# Fitting a helical minibinder to a Spo0A homolog

A site that mixes nonpolar and charged groups sets a binder two tasks: to cover the greasy surface, and to leave the nearby charges with water or a partner. This site, on the stage 0 sporulation protein A (Spo0A) homolog from Ruminococcus, combined helices bearing methionine, phenylalanine and isoleucine with loops carrying proline, lysine and several acidic residues.

Target sequence: MSRILVVDDDSMAVRMIGFILKKSGHDCLSASSGAQGMALLKSENPDLMLLDVEMPGENGFEVLEALRRESGISDAKVCLMSGTVTDDLRERAEKLGTVGFISKPVSAQELMQVLSRTEI

Starting binder, 67 residues: SLAERVRAGLVYFFYQAFLKRAARSGEKGTEEEIRRRARAFAEAFFEDWERFWSERELAELLRLFQQ

Here is the predicted structure of the unmutated complex.
């Protein structure tokens, strides 16, 4: 079973995603900001981070760029979540080495497909 | 029933999510169109998990929506 970190400022989204993950047999951690998410990456070493792109005062792409530069977490597995998913944004996500880029609201099917592809 | 209340909660949850998405994308849609999408999404979500939903799990999910 895997430990998955969810980074999203929307508490209802976090609770729904957490329910899906627990039903699928995974442990779930949550953070409401990029800074909190990066701290938990370091302290808890989760197997995957689901990172919301649209957070107040933050862009998830910028958070991802920062963590890719930080020793100790630079190769963390990250899947982005966004209300807007275009080919250009997918290409940007791939260049940053994401394991997925999924649309919000998150469906159970799409989440399970990401987990399957990341061998979790 | 418990299942009906969970389904209603899912509709509300996905309605709020689609409303936020529409606002960010600039897409126009009537409230009824957005609610129709939310009902369809909630129904698909429920059907995907229907075989594996216990009464305990439905009650847990309902408590989530009552916050």
């Amino acid at each position: 079973m895997s430990r998955i970190l969810v980074v999203d400022d929307d508490s209802m989204a976090v609770r729904m995603i957490g329910f899906i993950l627990k039903k699928s047999g995974h442990d779930c951690l949550s953070a409401s900001s990029g800074a909190q998410g990066m701290a938990l990456l370091k302290s808890e070493n989760p197997d995957l981070m689901l990172l919301d792109v649209e957070m107040p005062g933050e862009n998830g792409f910028e958070v991802l760029e920062a963590l890719r530069r930080e020793s100790g977490i630079s190769d963390a597995k990250v899947c982005l979540m966004s209300g807007t998913v275009t080919d250009d944004l997918r290409e940007r996500a791939e260049k940053l080495g994401t394991v997925g880029f999924i649309s919000k609201p998150v469906s159970a099917q799409e989440l399970m497909q990401v987990l399957s592809r990341t061998e979790i | 029933s418990l299942a009906e209340r969970v389904r209603a909660g899912l509709v509300y949850f996905f309605y709020q999510a689609f409303l936020k998405r529409a606002a960010r994308s600039g897409e126009k849609g009537t409230e009824e169109e957005i609610r129709r999408r939310a009902r369809a999404f909630a129904e698909a979500f429920f059907e995907d998990w229907e075989r594996f939903w216990s009464e305990r799990e439905l009650a847990e999910l309902l408590r989530l929506f009552q916050q």

All structures and effects on binding were computed, and none was measured. Each variant was made from and compared with the reference, the best design up to that point. Residues belong to the binder unless assigned to the target.

## R21H+L61M+F65M

With R21H+L61M+F65M swapped in, the design ended up a weaker predicted binder. R21 had rested on target G83 and hydrogen-bonded to the backbone of target K104. In the third helix, L61 had covered target M16 and F19, with F65 also on that methionine. The variant could not be placed reliably, so no single swap could be blamed.

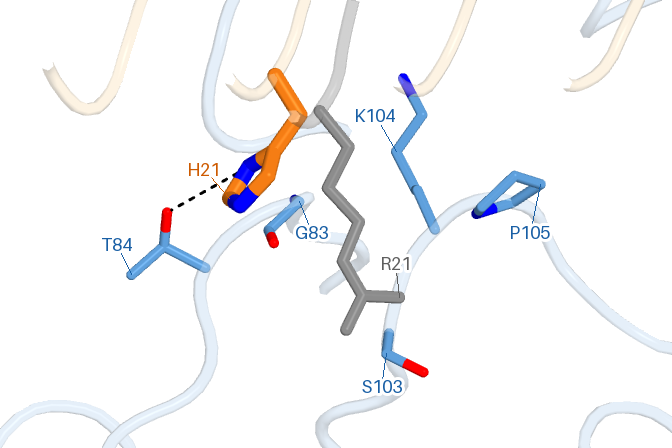
R21H near target G83, K104 and P105, with the old side chain gray, the new one orange and target residues blue. Only one of the repeated predictions is pictured each time, with dashes for its possible hydrogen bonds; only those that persist from model to model count as bonds in the text.

## A17I+E60Y

Following A17I+E60Y, the binder was predicted to bind more weakly. A17 in the first helix had sat against target P105, and E60 in the third against target F19. Both swaps added bulk and may have crowded the interface, although there was no dependable pose to confirm this.

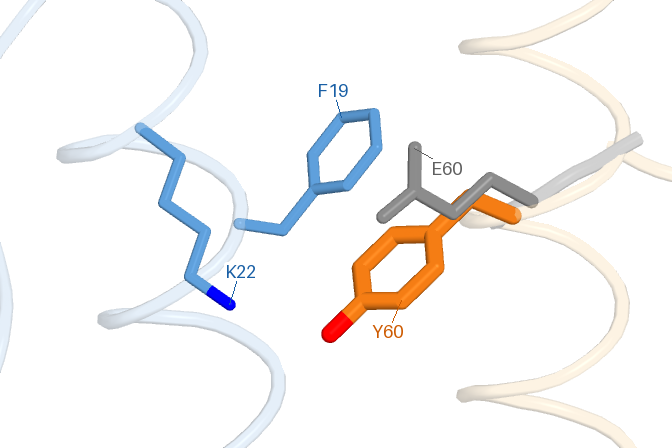
E60Y near target F19 and K22, with the variant laid onto the earlier design's pose.

## A17M+L61F

Against the reference, the A17M+L61F variant lost on predicted affinity. Both positions stayed nonpolar, but larger groups replaced the methyl on target P105 and the leucine on target M16 and F19. Poor fit was a plausible cause, though the new contacts remained uncertain.

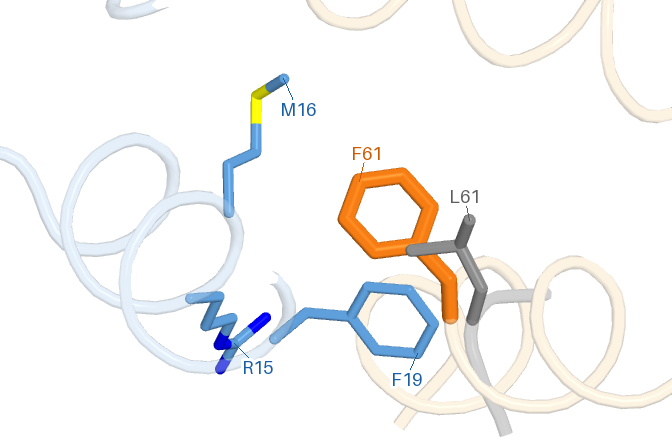
L61F beside target R15, M16 and F19.

## F45L

With F45L in place, the binder roughly matched the reference in modelled binding. F45 in the second helix had touched target I20 and A108. Leucine kept only the isoleucine contact, and W49 also lost touch with target A108. The aromatic ring seemed dispensable here, but the starting design remained the reference.

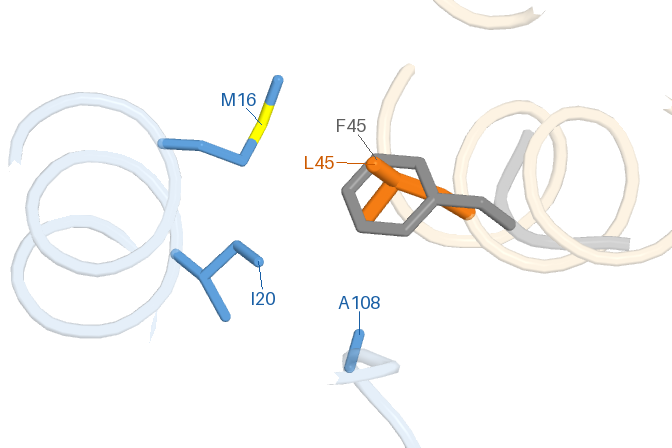
F45L beside target M16, I20 and A108.

## R21N+W53Y+F65L

The computed binding outlook for R21N+W53Y+F65L was positive, and all three swaps were carried forward. N21 preserved arginine's contact with target G83 and its hydrogen bond to the target K104 backbone, using a short, neutral amide. Removing a positive charge near that lysine may have helped.

Y53, in a loop, kept tryptophan's contact with target F19 and added target K23, while L65 stayed on target M16. E60 also gained a salt bridge to target K22. The credit could not be divided among the swaps.

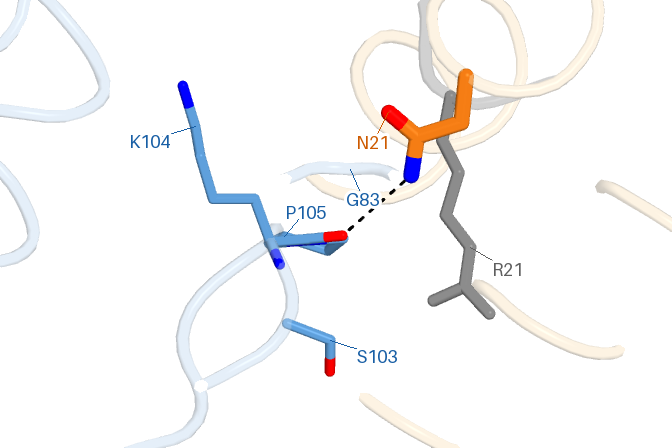
R21N beside target G83, S103, K104 and P105.

## F13L+E50A

Swapping in F13L+E50A gave a stronger predicted binder, which became the reference. L13 lay against target M12 and M16, as phenylalanine had, and position 50 made no lasting target contact in either form. Elsewhere, W49 gained target M112 and F52 lost a backbone hydrogen bond to target K23. Leucine may have fitted the methionines better, or alanine may have steadied the second helix; the pair did not separate these possibilities.

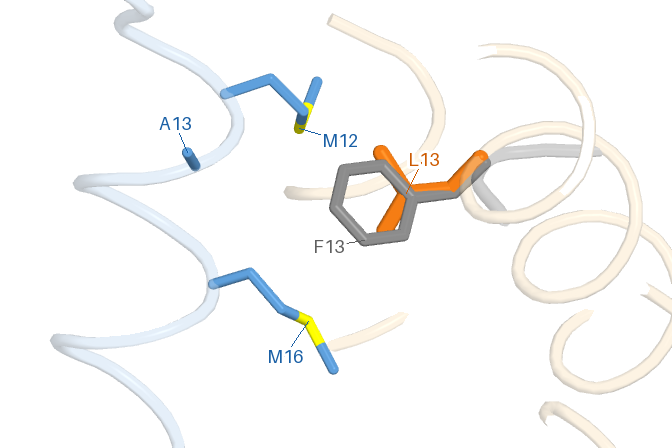
F13L beside target M12, A13 and M16.

## W49Y

Following W49Y, the binder was expected to bind about as strongly as before. Tryptophan had covered target A108 and M112. Tyrosine lay against target I20 and A108 and formed hydrogen bonds to target S24 and the target I20 backbone. Because polar groups must give up water to pair, the new bonds may have brought little net benefit. W49 was retained.

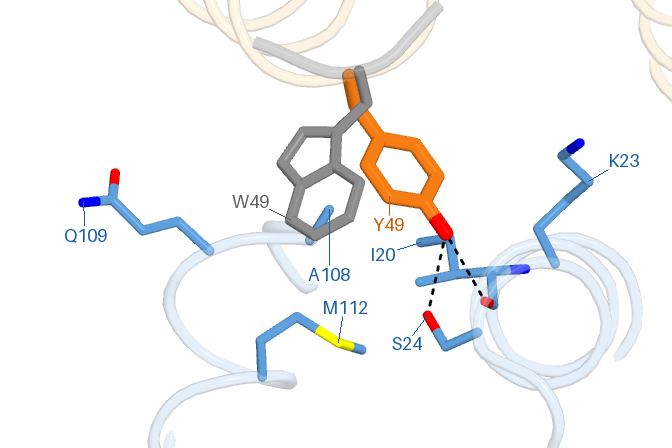
W49Y among target I20, S24, A108 and M112.

## N21Q

The N21Q variant lost to the reference on computed affinity. Like asparagine, glutamine touched target G83 and hydrogen-bonded to the target K104 backbone, so the contacts did not explain the loss. One possibility was that the extra methylene made the same bond costlier to hold in place.

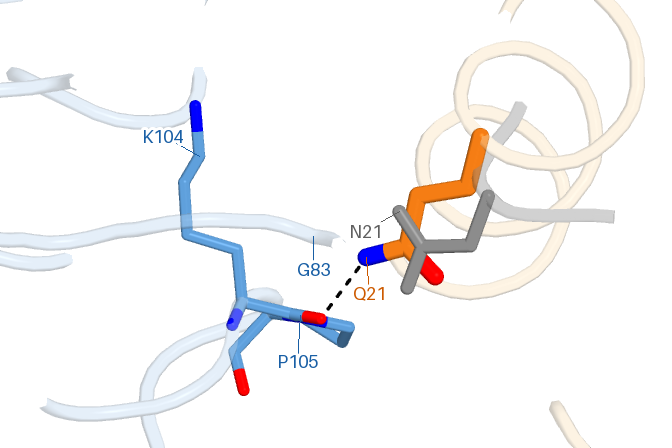
N21Q beside target G83, K104 and P105.

## A17I

With A17I alone in place, the binder was predicted to underperform the reference. Isoleucine met target P105, just as alanine had, and found no additional partner. Together with the two earlier variants that enlarged position 17, this suggested that a small side chain let the first helix sit comfortably against the proline ring.

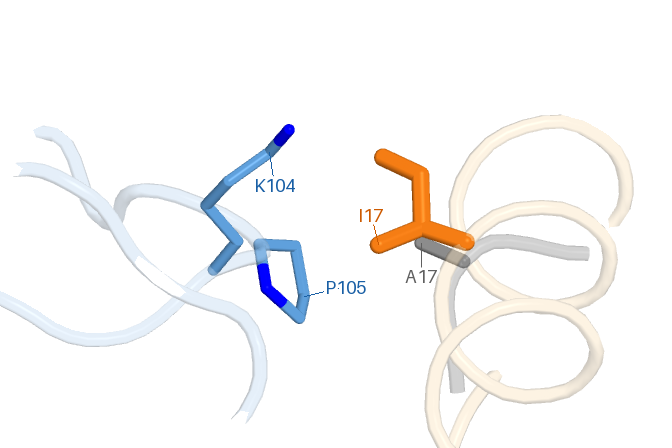
A17I beside target K104 and P105.

## N21D+L61I+Q67Y

The modelled outlook for N21D+L61I+Q67Y was about neutral, and the reference stood. D21 exchanged asparagine's backbone hydrogen bond for a salt bridge with target K104 and touched target P105, but came near the like charge of target D10. I61 kept target F19 while losing target M16, and Y67 only grazed the surface, much as glutamine had.

The binder also shifted: L13 left the target methionines, F14 moved from target P105 to target M16, and R24 paired with target D9. Gains and losses apparently cancelled.

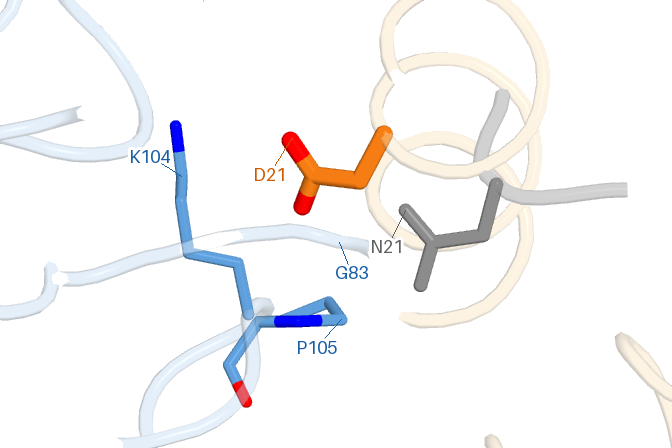
N21D beside target G83, K104 and P105.

## F18L

Once F18L was swapped in, the design became a far weaker predicted binder. Both side chains reached target P105 from the first helix. Elsewhere, L10 replaced L64 on target M16 and W49 gained target K23, changes that hardly accounted for so large a loss. Aromatic faces stack favorably on proline rings, and leucine probably could not reproduce that interaction.

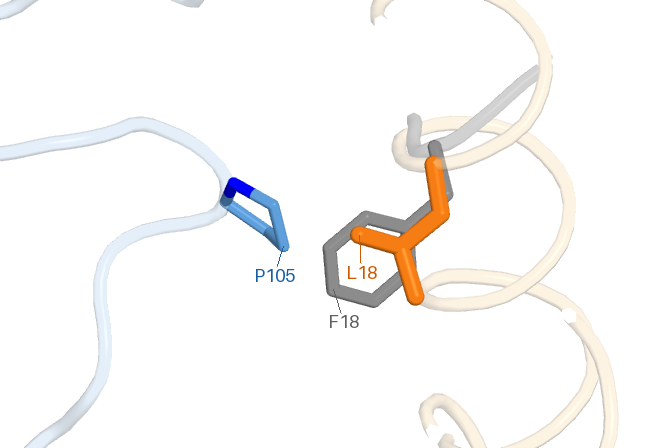
F18L beside target P105.

## E60K+Q67G

Following E60K+Q67G, predicted binding was much weaker, and no reliable pose emerged. E60 had rested on target F19, whereas the terminal Q67 had only brushed target M12 and R15. Charge reversal opposite a target helix bearing K22 and K23 could have caused repulsion, but the effect of the glycine was not isolated.

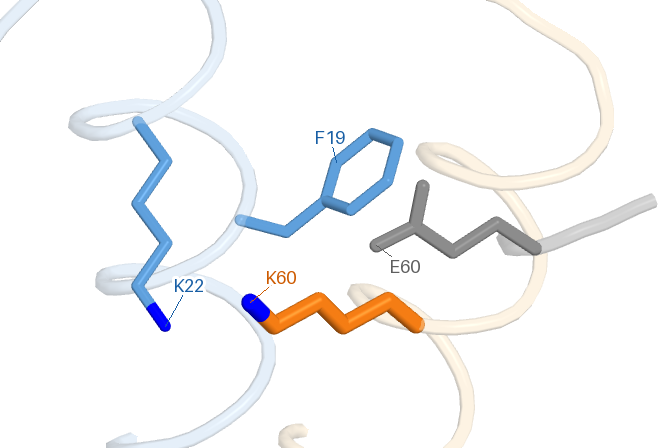
E60K near target F19 and K22, with the variant overlaid on the earlier design's pose.

## F41L

Against the reference, the F41L variant roughly tied on predicted affinity and was not kept. F41 in the second helix had spanned target P105, V106 and S107, and leucine gave up only the valine. Unlike position 18, this neighbor of the same proline appeared to manage without an aromatic ring.

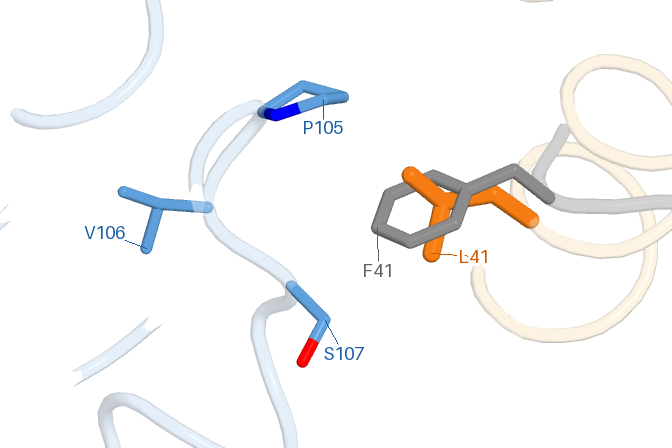
F41L beside target P105, V106 and S107.

## N21S+R24F+L65R

With N21S+R24F+L65R in place, the binder fell short of the reference in computed binding. S21 lost the hydrogen bond to the target K104 backbone and scarcely reached the loop. F24 lay against target E54 as arginine had, but without a complementary charge, and R65 lost leucine's slight contact with target M12.

The pose shifted, taking F14 and F41 off target P105 and bringing F45 onto it. The missing hydrogen bond was therefore only one of several possible causes.

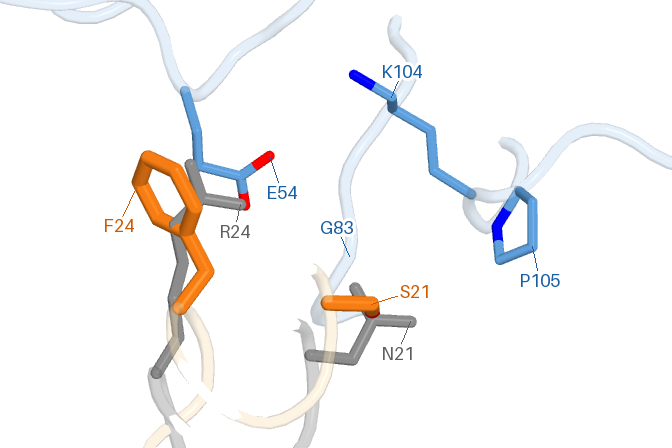
N21S and R24F near target E54, G83, K104 and P105.

## L13W+E57Q

The predicted binding outlook for L13W+E57Q was negative. W13 touched the same target residues as leucine, M12 and M16, despite its greater bulk. Q57 still lay against target K23 but could not form glutamate's salt bridge. Either the lost charge pair or an awkwardly large ring could have accounted for the decline.

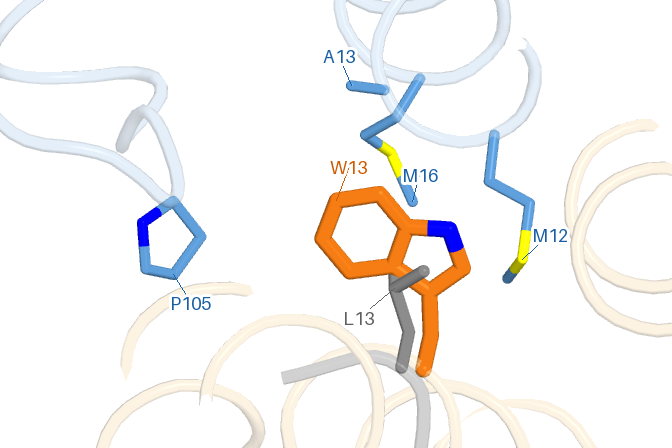
L13W near target M12, A13, M16 and P105.

## F45L on the updated reference

Swapping F45L into the current reference produced a far stronger predicted binder, and the swap was kept. F45 had lain on target M16 and I20, whereas L45 settled on target P105 and S107 as the binder shifted. L13 left the target methionines and F14 moved from target P105 to target M16. A17 gained target M12, and K20 packed against target D10.

The same swap had been neutral in the starting design. Its value thus depended on the intervening changes, which perhaps allowed the smaller side chain to seat the helices differently.

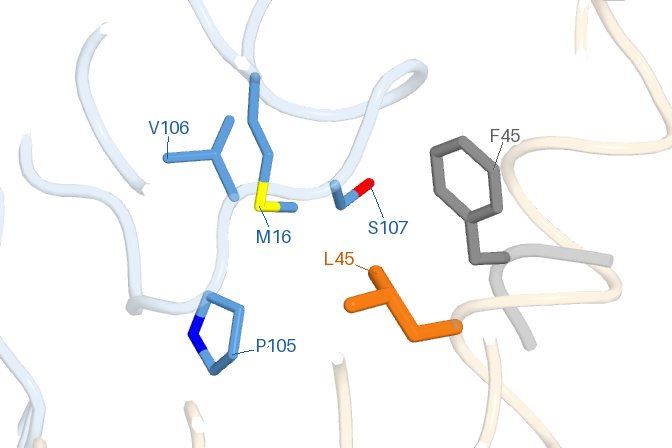
F45L near target M16, P105, V106 and S107, with the old binder laid onto the new pose.

## The resulting design

The best design carried F13L+R21N+F45L+E50A+W53Y+F65L. It was predicted to bind far better than the start, with a confidently modelled interface.

Final sequence: SLAERVRAGLVYLFYQAFLKNAARSGEKGTEEEIRRRARAFAEALFEDWARFYSERELAELLRLLQQ

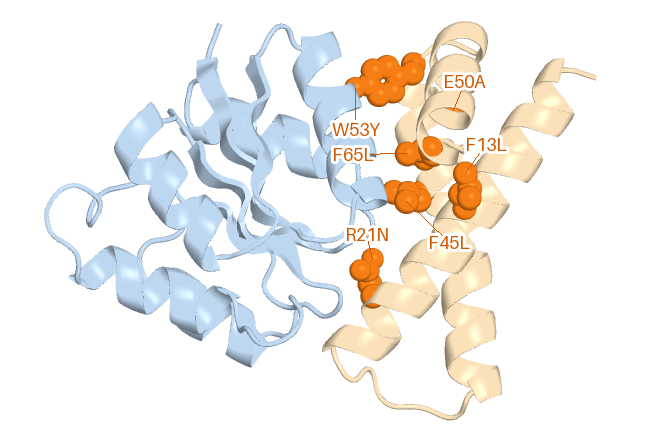
The final complex, with the target pale blue, the binder pale orange and side chains that differ from the start as orange spheres.

## What the target asked of a binder

The predictions favored a nonpolar enclosure around target P105, with an aromatic ring at binder position 18, a small residue at 17, phenylalanine or leucine at 41 and, in the final background, leucine at 45. Beside target K104, asparagine at 21 was preferred to glutamine.

On the target's helices, the favored design covered target M16 with F14, W49 and L65, and target F19 with W49, Y53, L61 and L64. Tyrosine was tolerated at 49. Complementary charges bordered this core, with K20 and R24 pairing with target D10 and D9, and E57 and E60 with target K23.

The changes to avoid were added bulk at 17 and loss of the ring at 18. Removing the acids at 57 or 60 also looked unfavorable, though only in combined swaps. Throughout, the predictions appeared to reward the fit of a side chain more than its size.